An arginine juts from a helix of the target, a plasmid stabilization protein from an unclassified Brevundimonas, offering a binder both a charged tip and a long hydrocarbon stem. Beside it lies a nonpolar patch of leucines and alanines.

Target sequence: MRVILSRRANLDLLGHLDWLSRRSPAAARRTAGDIAAALRLLTQFPHAGSASSMEEREWIIRSGQDGYVAVYRVEANRIVIGRLFHSKQDRTAG

Starting minibinder, 92 residues: NDDDEENETPEEREERKEEMRRIVKLNVKILKRLYDKEMKAGNEEPAFSSAMSFFALIEIMIDQAKSQGLVDEKKDEGVLEFKKIKAKVLAQ

The two are predicted to dock like this:
């Protein structure tokens, strides 16, 4: 099963890594590795995340003192990451 | 709730290609900056570890983008630069 980052999720990820790289190069490196490892785990365990609605699931990715939430859905042969929020980011969707 | 899969105009598709090329290029730039900074400081193991982490992530992005026809791995500057850095790091 493959993981696909949506357009929006790719922009989320770039923003997080760019921001971290300017403040803490070490945190940026750890976060890149932790996110890559989490995406790989989701390919093995697509339903590991918690259901947040009928179609969406959430996977919590911890990286040092920071956290990220991958909002994703499981399709027939792929996982689509719709968003990647920082844990302190306002992500109220309704 | 993915609205742009089948009803995309040619203009929208070209914008997606440009955006994906830029995303790949910027991630490779971050990788280069972090790796070079650590190597300059003499921190070879952290530099190598960070490179390996970014390789995994950027490869996921490139493989996905290739499968969607959004990048050309033989022509896109970001992809070529990524391959060059990966070869350099792994040769050490």
């Amino acid at each position: 099963m493959r993981v696909i980052l949506s357009r929006r999720a790719n922009l989320d990820l770039l923003g997080h890594l760019d921001w971290l790289s300017r403040r803490s190069p070490a945190a940026a490196r750890r976060t890149a590795g932790d996110i890559a490892a989490a995406l790989r785990l989701l390919t093995q365990f697509p339903h590991a995340g918690s259901a947040s609605s009928m179609e969406e699931r959430e996977w919590i990715i911890r990286s040092g003192q920071d956290g990220y939430v991958a909002v994703y859905r499981v399709e027939a042969n792929r996982i689509v990451i719709g968003r990647l929020f920082h844990s302190k980011q306002d992500r109220t969707a309704g | 709730n993915d609205d742009d899969e089948e009803n995309e105009t040619p203009e929208e598709r070209e914008e997606r290609k440009e955006e994906m090329r830029r995303i790949v290029k910027l991630n490779v730039k971050i990788l280069k900056r972090l790796y070079d900074k650590e190597m300059k400081a003499g921190n070879e193991e952290p530099a190598f570890s960070s490179a390996m982490s970014f390789f995994a992530l950027i490869e996921i992005m490139i493989d996905q983008a290739k499968s969607q026809g959004l990048v050309d791995e033989k022509k896109d500057e970001g992809v070529l630069e990524f391959k060059k850095i990966k070869a350099k790091v792994l040769a050490q």

That arginine is the target's Arg29. The binder's second helix runs past it and over the patch to a target strand, while its first helix follows the target from Arg7 to Arg29. Every structure and outcome here is a model's prediction, untested in the laboratory. Each round makes one or two swaps in the running best, initially the starting design.

## Round 1: Position 30

Problem: Ile30, on the binder's first helix, rests against the target's Leu17 and Asp18. What happens with tyrosine in place of Ile30?

Solution: The predicted loss is large, and the starting design stays. The variant has no reliable modelled placement on the target. A long ring with a polar tip probably fits badly where compact isoleucine sits.

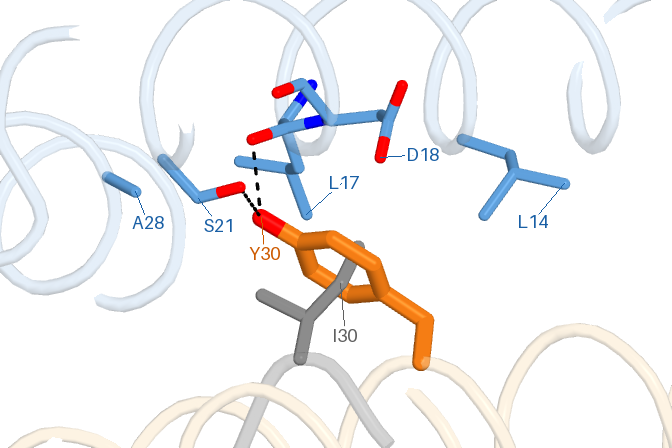
Tyrosine (orange) in place of the binder's Ile30 (gray), with the target's Leu14, Leu17, Asp18 and Ser21 in blue. Dashes in these pictures mark polar contacts in a single prediction; the description keeps to bonds found in a majority of the models.

## Round 2: Position 49

Problem: Ser49, on the binder's second helix, makes no lasting contact with the target. Can glycine in place of Ser49 matter?

Solution: The swap is expected to help, and it enters the running best. Glycine only grazes the target's Arg29, but a turn away the binder's Ser53 gains a hydrogen bond to that arginine's backbone and a contact with target Ala32. Removing the hydroxyl at position 49 may let this stretch settle differently.

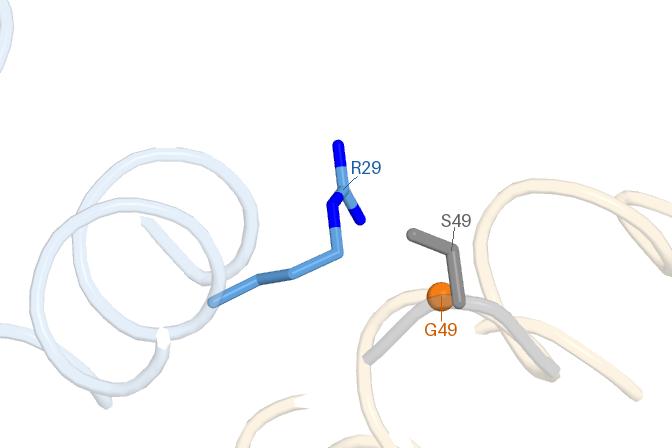
Glycine in place of the binder's Ser49, with the target's Arg29.

## Round 3: Positions 34 and 67

Problem: The binder's Leu34, on the first helix, touches target Ser21 and Pro25. Its Ser67, on the second, lies against target Arg2 and hydrogen-bonds to it. How does the design fare with phenylalanine in place of Leu34 and glutamate in place of Ser67?

Solution: It is a far poorer predicted binder, so neither swap is kept. No dependable complex emerges. The ring may crowd the target, but this pair alone cannot assign the blame.

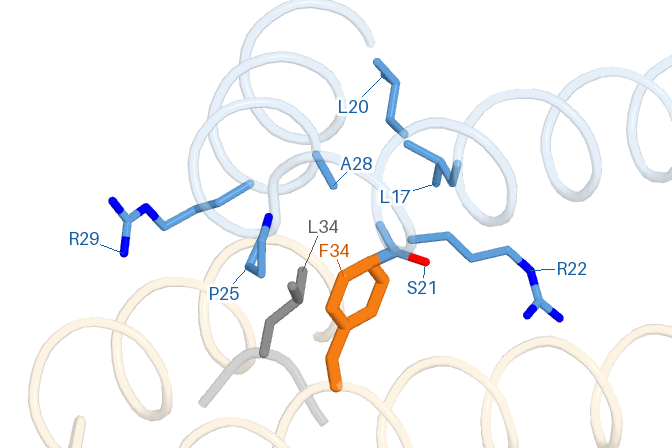
Phenylalanine in place of the binder's Leu34, with target residues including Ser21, Pro25 and Ala28.

## Round 4: Positions 26 and 46

Problem: Leu26, on the binder's first helix, meets target Leu14, while Pro46, on its second, brushes target Arg29. What follows from alanine in place of Leu26 and glutamate in place of Pro46?

Solution: The modelled interaction gets stronger, and both swaps carry forward. Alanine still reaches Leu14, glutamate lies along Arg29, and the binder's Gln68 picks up target Ile4. Alanine suits a helix and proline constrains one, so either swap could improve how the helices sit. Their contributions cannot be separated here.

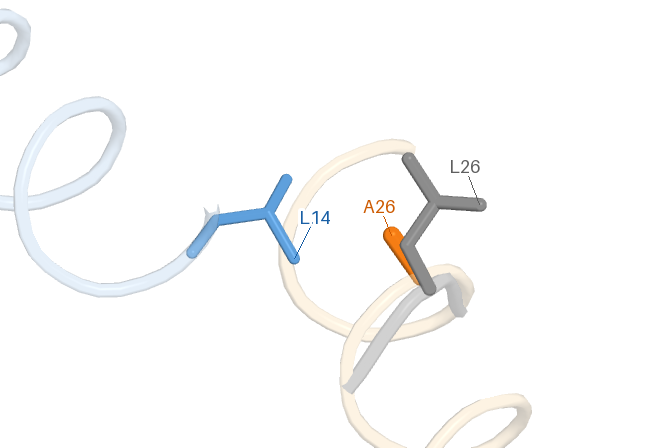
Alanine in place of the binder's Leu26, with the target's Leu14.

## Round 5: Position 50

Problem: Ser50, on the binder's second helix, sits against the target's Arg29. What does isoleucine in place of Ser50 do?

Solution: It brings a predicted gain and joins the running best. Isoleucine keeps the contact, probably covering the arginine's stem better than serine does. Elsewhere, binder Glu46 forms a salt bridge with Arg29, and binder Phe54 reaches target Ala28. The binder's Arg33 loses a salt bridge to target Asp18, and its Met61 leaves target Leu13.

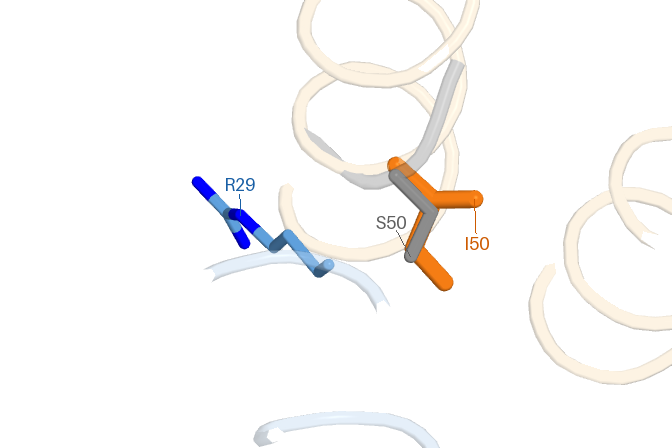
Isoleucine in place of the binder's Ser50, with the target's Arg29.

## Round 6: Position 57

Problem: Leu57, on the binder's second helix, nestles among the target's Leu13, Ala32 and Ala36. How does this patch take phenylalanine in place of Leu57?

Solution: The swap is expected to hurt badly, so leucine stays. The ring keeps Leu13 and Ala32 but trades Ala36 for target Leu17. Binder Phe54 loses target Ala28, although binder Arg33 regains its salt bridge to target Asp18. The added bulk plausibly disturbs a close fit.

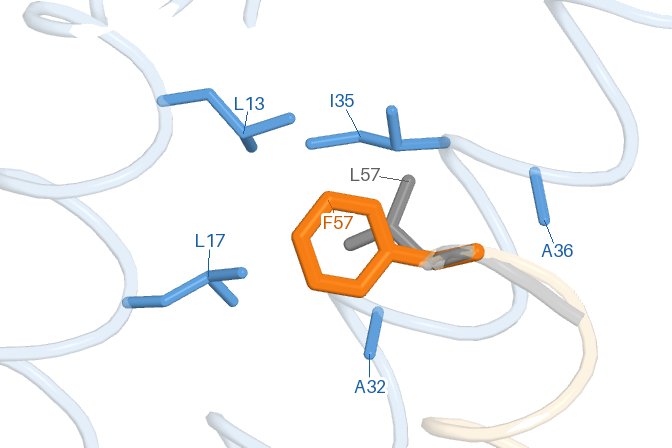
Phenylalanine in place of the binder's Leu57, with the target's Leu13, Leu17, Ala32 and Ala36.

## Round 7: Position 49

Problem: The binder's Gly49 is only just in reach of the target's Arg29. What changes with methionine in place of Gly49?

Solution: The prediction is about level, and glycine remains. Methionine leans on Arg29 to no evident benefit. Since a long side chain is tolerated, glycine's earlier advantage probably does not come from smallness alone.

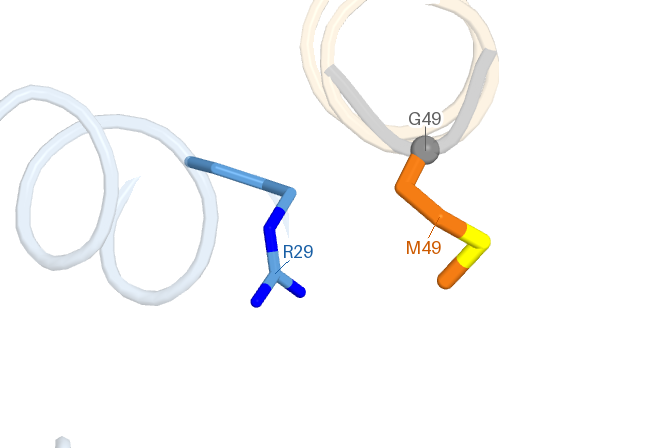
Methionine in place of the binder's Gly49, with the target's Arg29.

## Round 8: Position 57

Problem: The binder's Leu57 still contacts target Leu13, Ala32 and Ala36. What about flexible, charged arginine in place of Leu57?

Solution: This variant is far inferior by the score and is set aside. Its position on the target is uncertain. The likely cost is burying a large, charged group among nonpolar side chains that cannot compensate for the water it sheds.

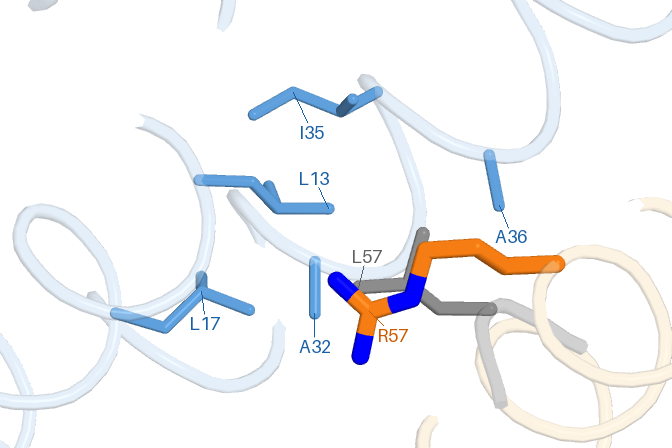
Arginine in place of the binder's Leu57, with the target's Leu13, Ala32, Ile35 and Ala36.

## Round 9: Positions 19 and 54

Problem: Glu19, on the binder's first helix, lies against target Arg7 and forms a salt bridge with it. Phe54, on its second, covers target Leu17, Ala28 and Ala32. What comes of aspartate in place of Glu19 and threonine in place of Phe54?

Solution: The modelled interaction gets much weaker, and both swaps are dropped. There is no trustworthy arrangement from which to read contacts. Losing the ring's broad cover of the nonpolar patch seems the likelier cause, though the shorter acid may contribute.

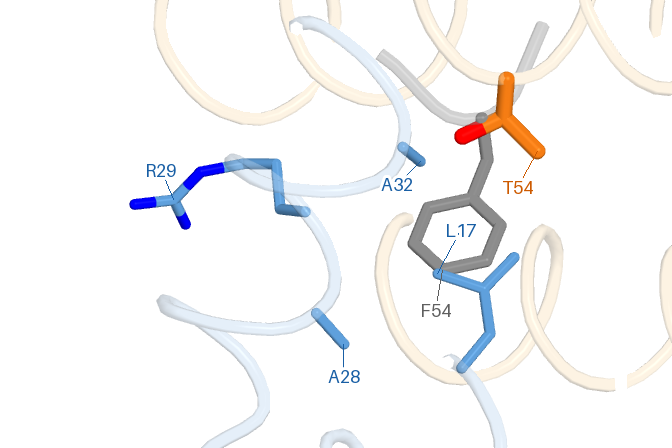
Threonine in place of the binder's Phe54, with the target's Leu17, Ala28, Arg29 and Ala32.

## Round 10: Positions 46 and 63

Problem: On the binder's second helix, Glu46 makes its salt bridge with target Arg29, and Asp63 skims target Arg2. What is the effect of arginine in place of Glu46 and serine in place of Asp63?

Solution: Predicted binding hardly moves, and the running best stands. Neither new residue holds a contact with the target. Unless the swaps offset each other, the salt bridge appears to be worth little, perhaps because water competes for both charges.

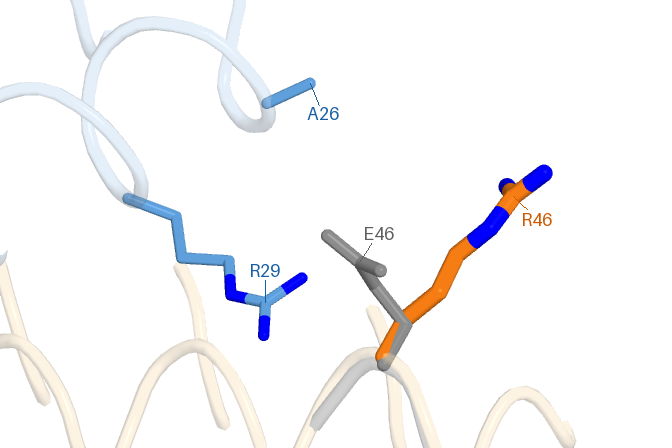
Arginine in place of the binder's Glu46, with the target's Ala26 and Arg29.

## Round 11: Position 50

Problem: The binder's Ile50 presses against the target's positively charged Arg29. How does negatively charged aspartate in place of Ile50 compare?

Solution: A large predicted loss follows, and isoleucine is retained. The model finds no convincing way to seat the variant. Although opposite charges attract, this position seems to need nonpolar contact with the arginine's stem, which a short acid supplies poorly.

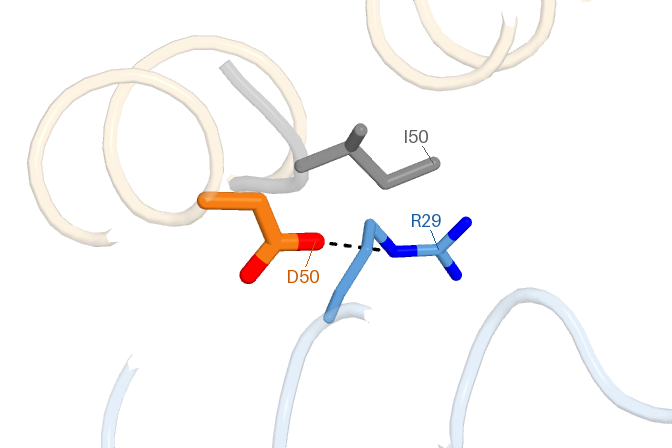
Aspartate in place of the binder's Ile50, with the target's Arg29.

## Round 12: Position 34

Problem: The binder's Leu34 adjoins target Ser21 and Pro25. What does phenylalanine in place of Leu34 do on its own?

Solution: Alone, it is expected to hurt greatly, and leucine stays. Again the complex cannot be placed with confidence. This swap is thus enough to account for the loss in round 3, probably through crowding, while the effect of glutamate at binder position 67 remains unknown.

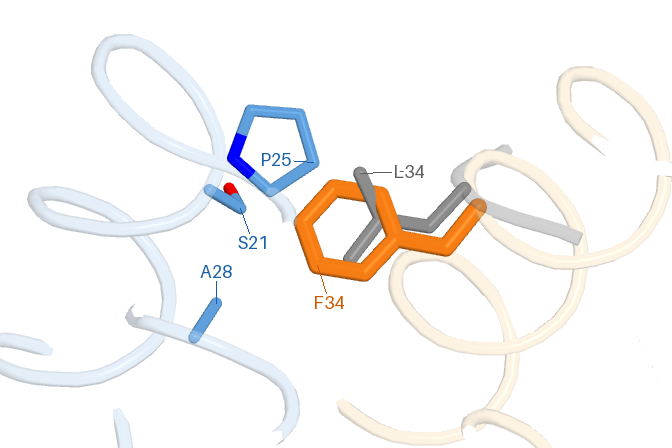
Phenylalanine in place of the binder's Leu34, with the target's Ser21, Pro25 and Ala28.

## Round 13: Position 19

Problem: The binder's Glu19 pairs its charge with target Arg7. Where does leucine in place of Glu19 leave the design?

Solution: The two designs are about equal by the score, so glutamate is kept. Leucine touches Arg7 without a salt bridge, binder Met61 regains target Leu13, and binder Phe54 loses target Ala28. The charge pair looks dispensable as long as a side chain still reaches the arginine.

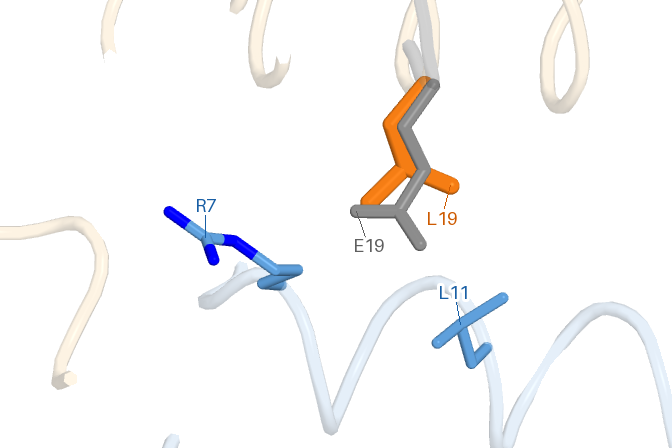
Leucine in place of the binder's Glu19, with the target's Arg7 and Leu11.

## Round 14: Position 54

Problem: The binder's Phe54 spans target Leu17, Ala28 and Ala32. What results from proline in place of Phe54?

Solution: The variant is a much poorer predicted binder and is discarded. It has no well-defined fit to the target. Like threonine, proline probably leaves the patch uncovered, and it may also distort the helix because it cannot donate a backbone hydrogen bond.

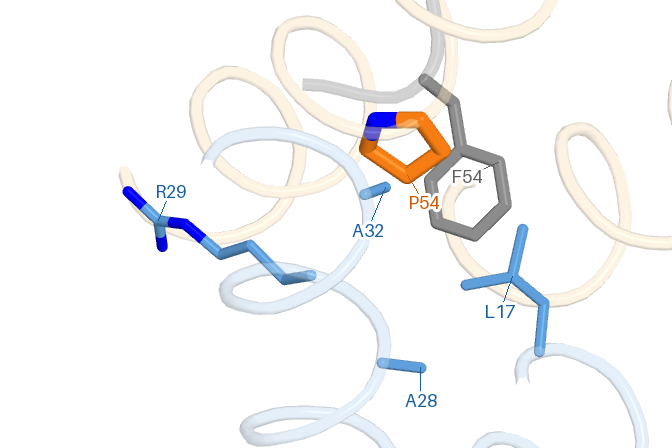
Proline in place of the binder's Phe54, laid onto the earlier design's pose, with the target's Leu17, Ala28, Arg29 and Ala32.

## Round 15: Positions 33 and 49

Problem: Arg33, on the binder's first helix, hydrogen-bonds to target Ser21 near the like charge of target Arg22. Binder Gly49 grazes target Arg29. What happens with threonine in place of Arg33 and tryptophan in place of Gly49?

Solution: The modelled interaction is essentially unchanged, and neither swap is adopted. Threonine makes no stable target contact, while tryptophan rests on Arg29 and binder Glu46 stops lying along it. Gains and losses may cancel, with a hydrogen bond and a repulsion vanishing together.

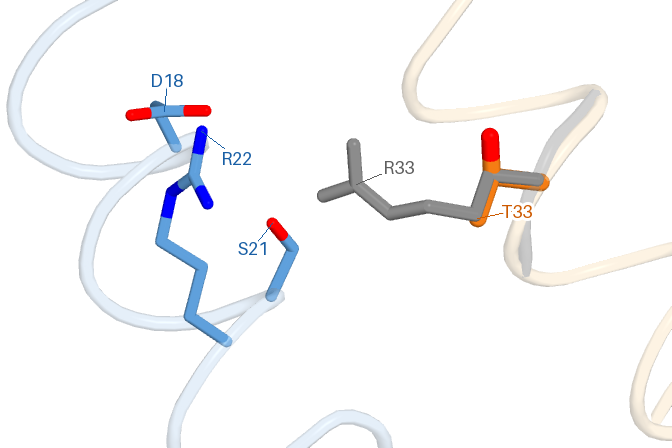
Threonine in place of the binder's Arg33, with the target's Asp18, Ser21 and Arg22.

## Round 16: Position 50

Problem: The binder's Ile50 lies against target Arg29. Does valine in place of Ile50, one carbon smaller, make a difference?

Solution: There is no clear predicted gain or loss, and isoleucine stays. Valine keeps the Arg29 contact, although binder Phe54 loses target Ala28. Either branched, nonpolar side chain apparently covers the stem adequately.

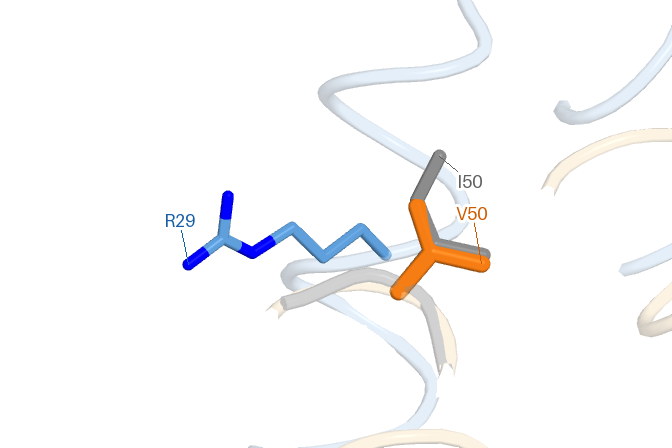
Valine in place of the binder's Ile50, with the target's Arg29.

## What the target wants

The overall best is the design from round 5, a far better predicted binder than the start, with a confidently modelled interface. It carries alanine in place of Leu26, glutamate in place of Pro46, glycine in place of Ser49 and isoleucine in place of Ser50.

Final sequence: NDDDEENETPEEREERKEEMRRIVKANVKILKRLYDKEMKAGNEEEAFGIAMSFFALIEIMIDQAKSQGLVDEKKDEGVLEFKKIKAKVLAQ

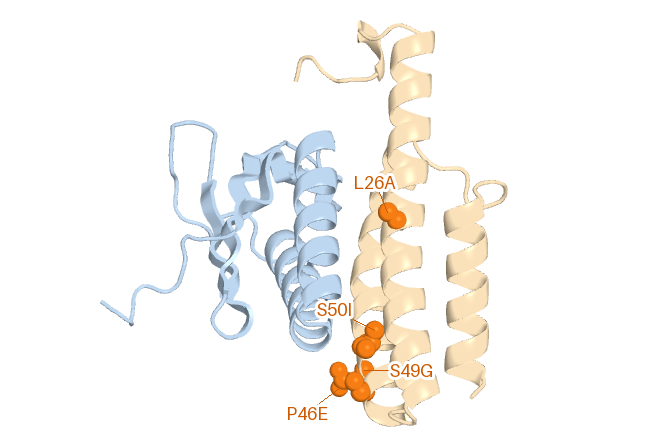
The whole final complex, with the target pale blue, the binder pale orange and side chains that differ from the start as orange spheres.

The predictions favor nonpolar side chains of closely matched size. On the binder's second helix, that means Phe54 over target Leu17, Ala28 and Ala32, leucine at position 57 among target Leu13, Ala32 and Ala36, and isoleucine or valine at position 50 against target Arg29. On the first helix, they favor keeping Ile30 against target Leu17 and Asp18, and leucine at position 34 against target Ser21 and Pro25. The binder's Ser53 and Gln64 add modelled hydrogen bonds to the target's backbone at Arg29 and Leu5, respectively, though no swap tests them.

Binder positions 19, 33, 46, 49 and 63 appear more forgiving, with the evidence for 33, 46 and 63 coming only from paired swaps, and the salt bridges seem to add little. The predictions argue against aromatic bulk at binder positions 30, 34 and 57, an acid at 50, arginine at 57, and giving up the ring at 54 for a small residue.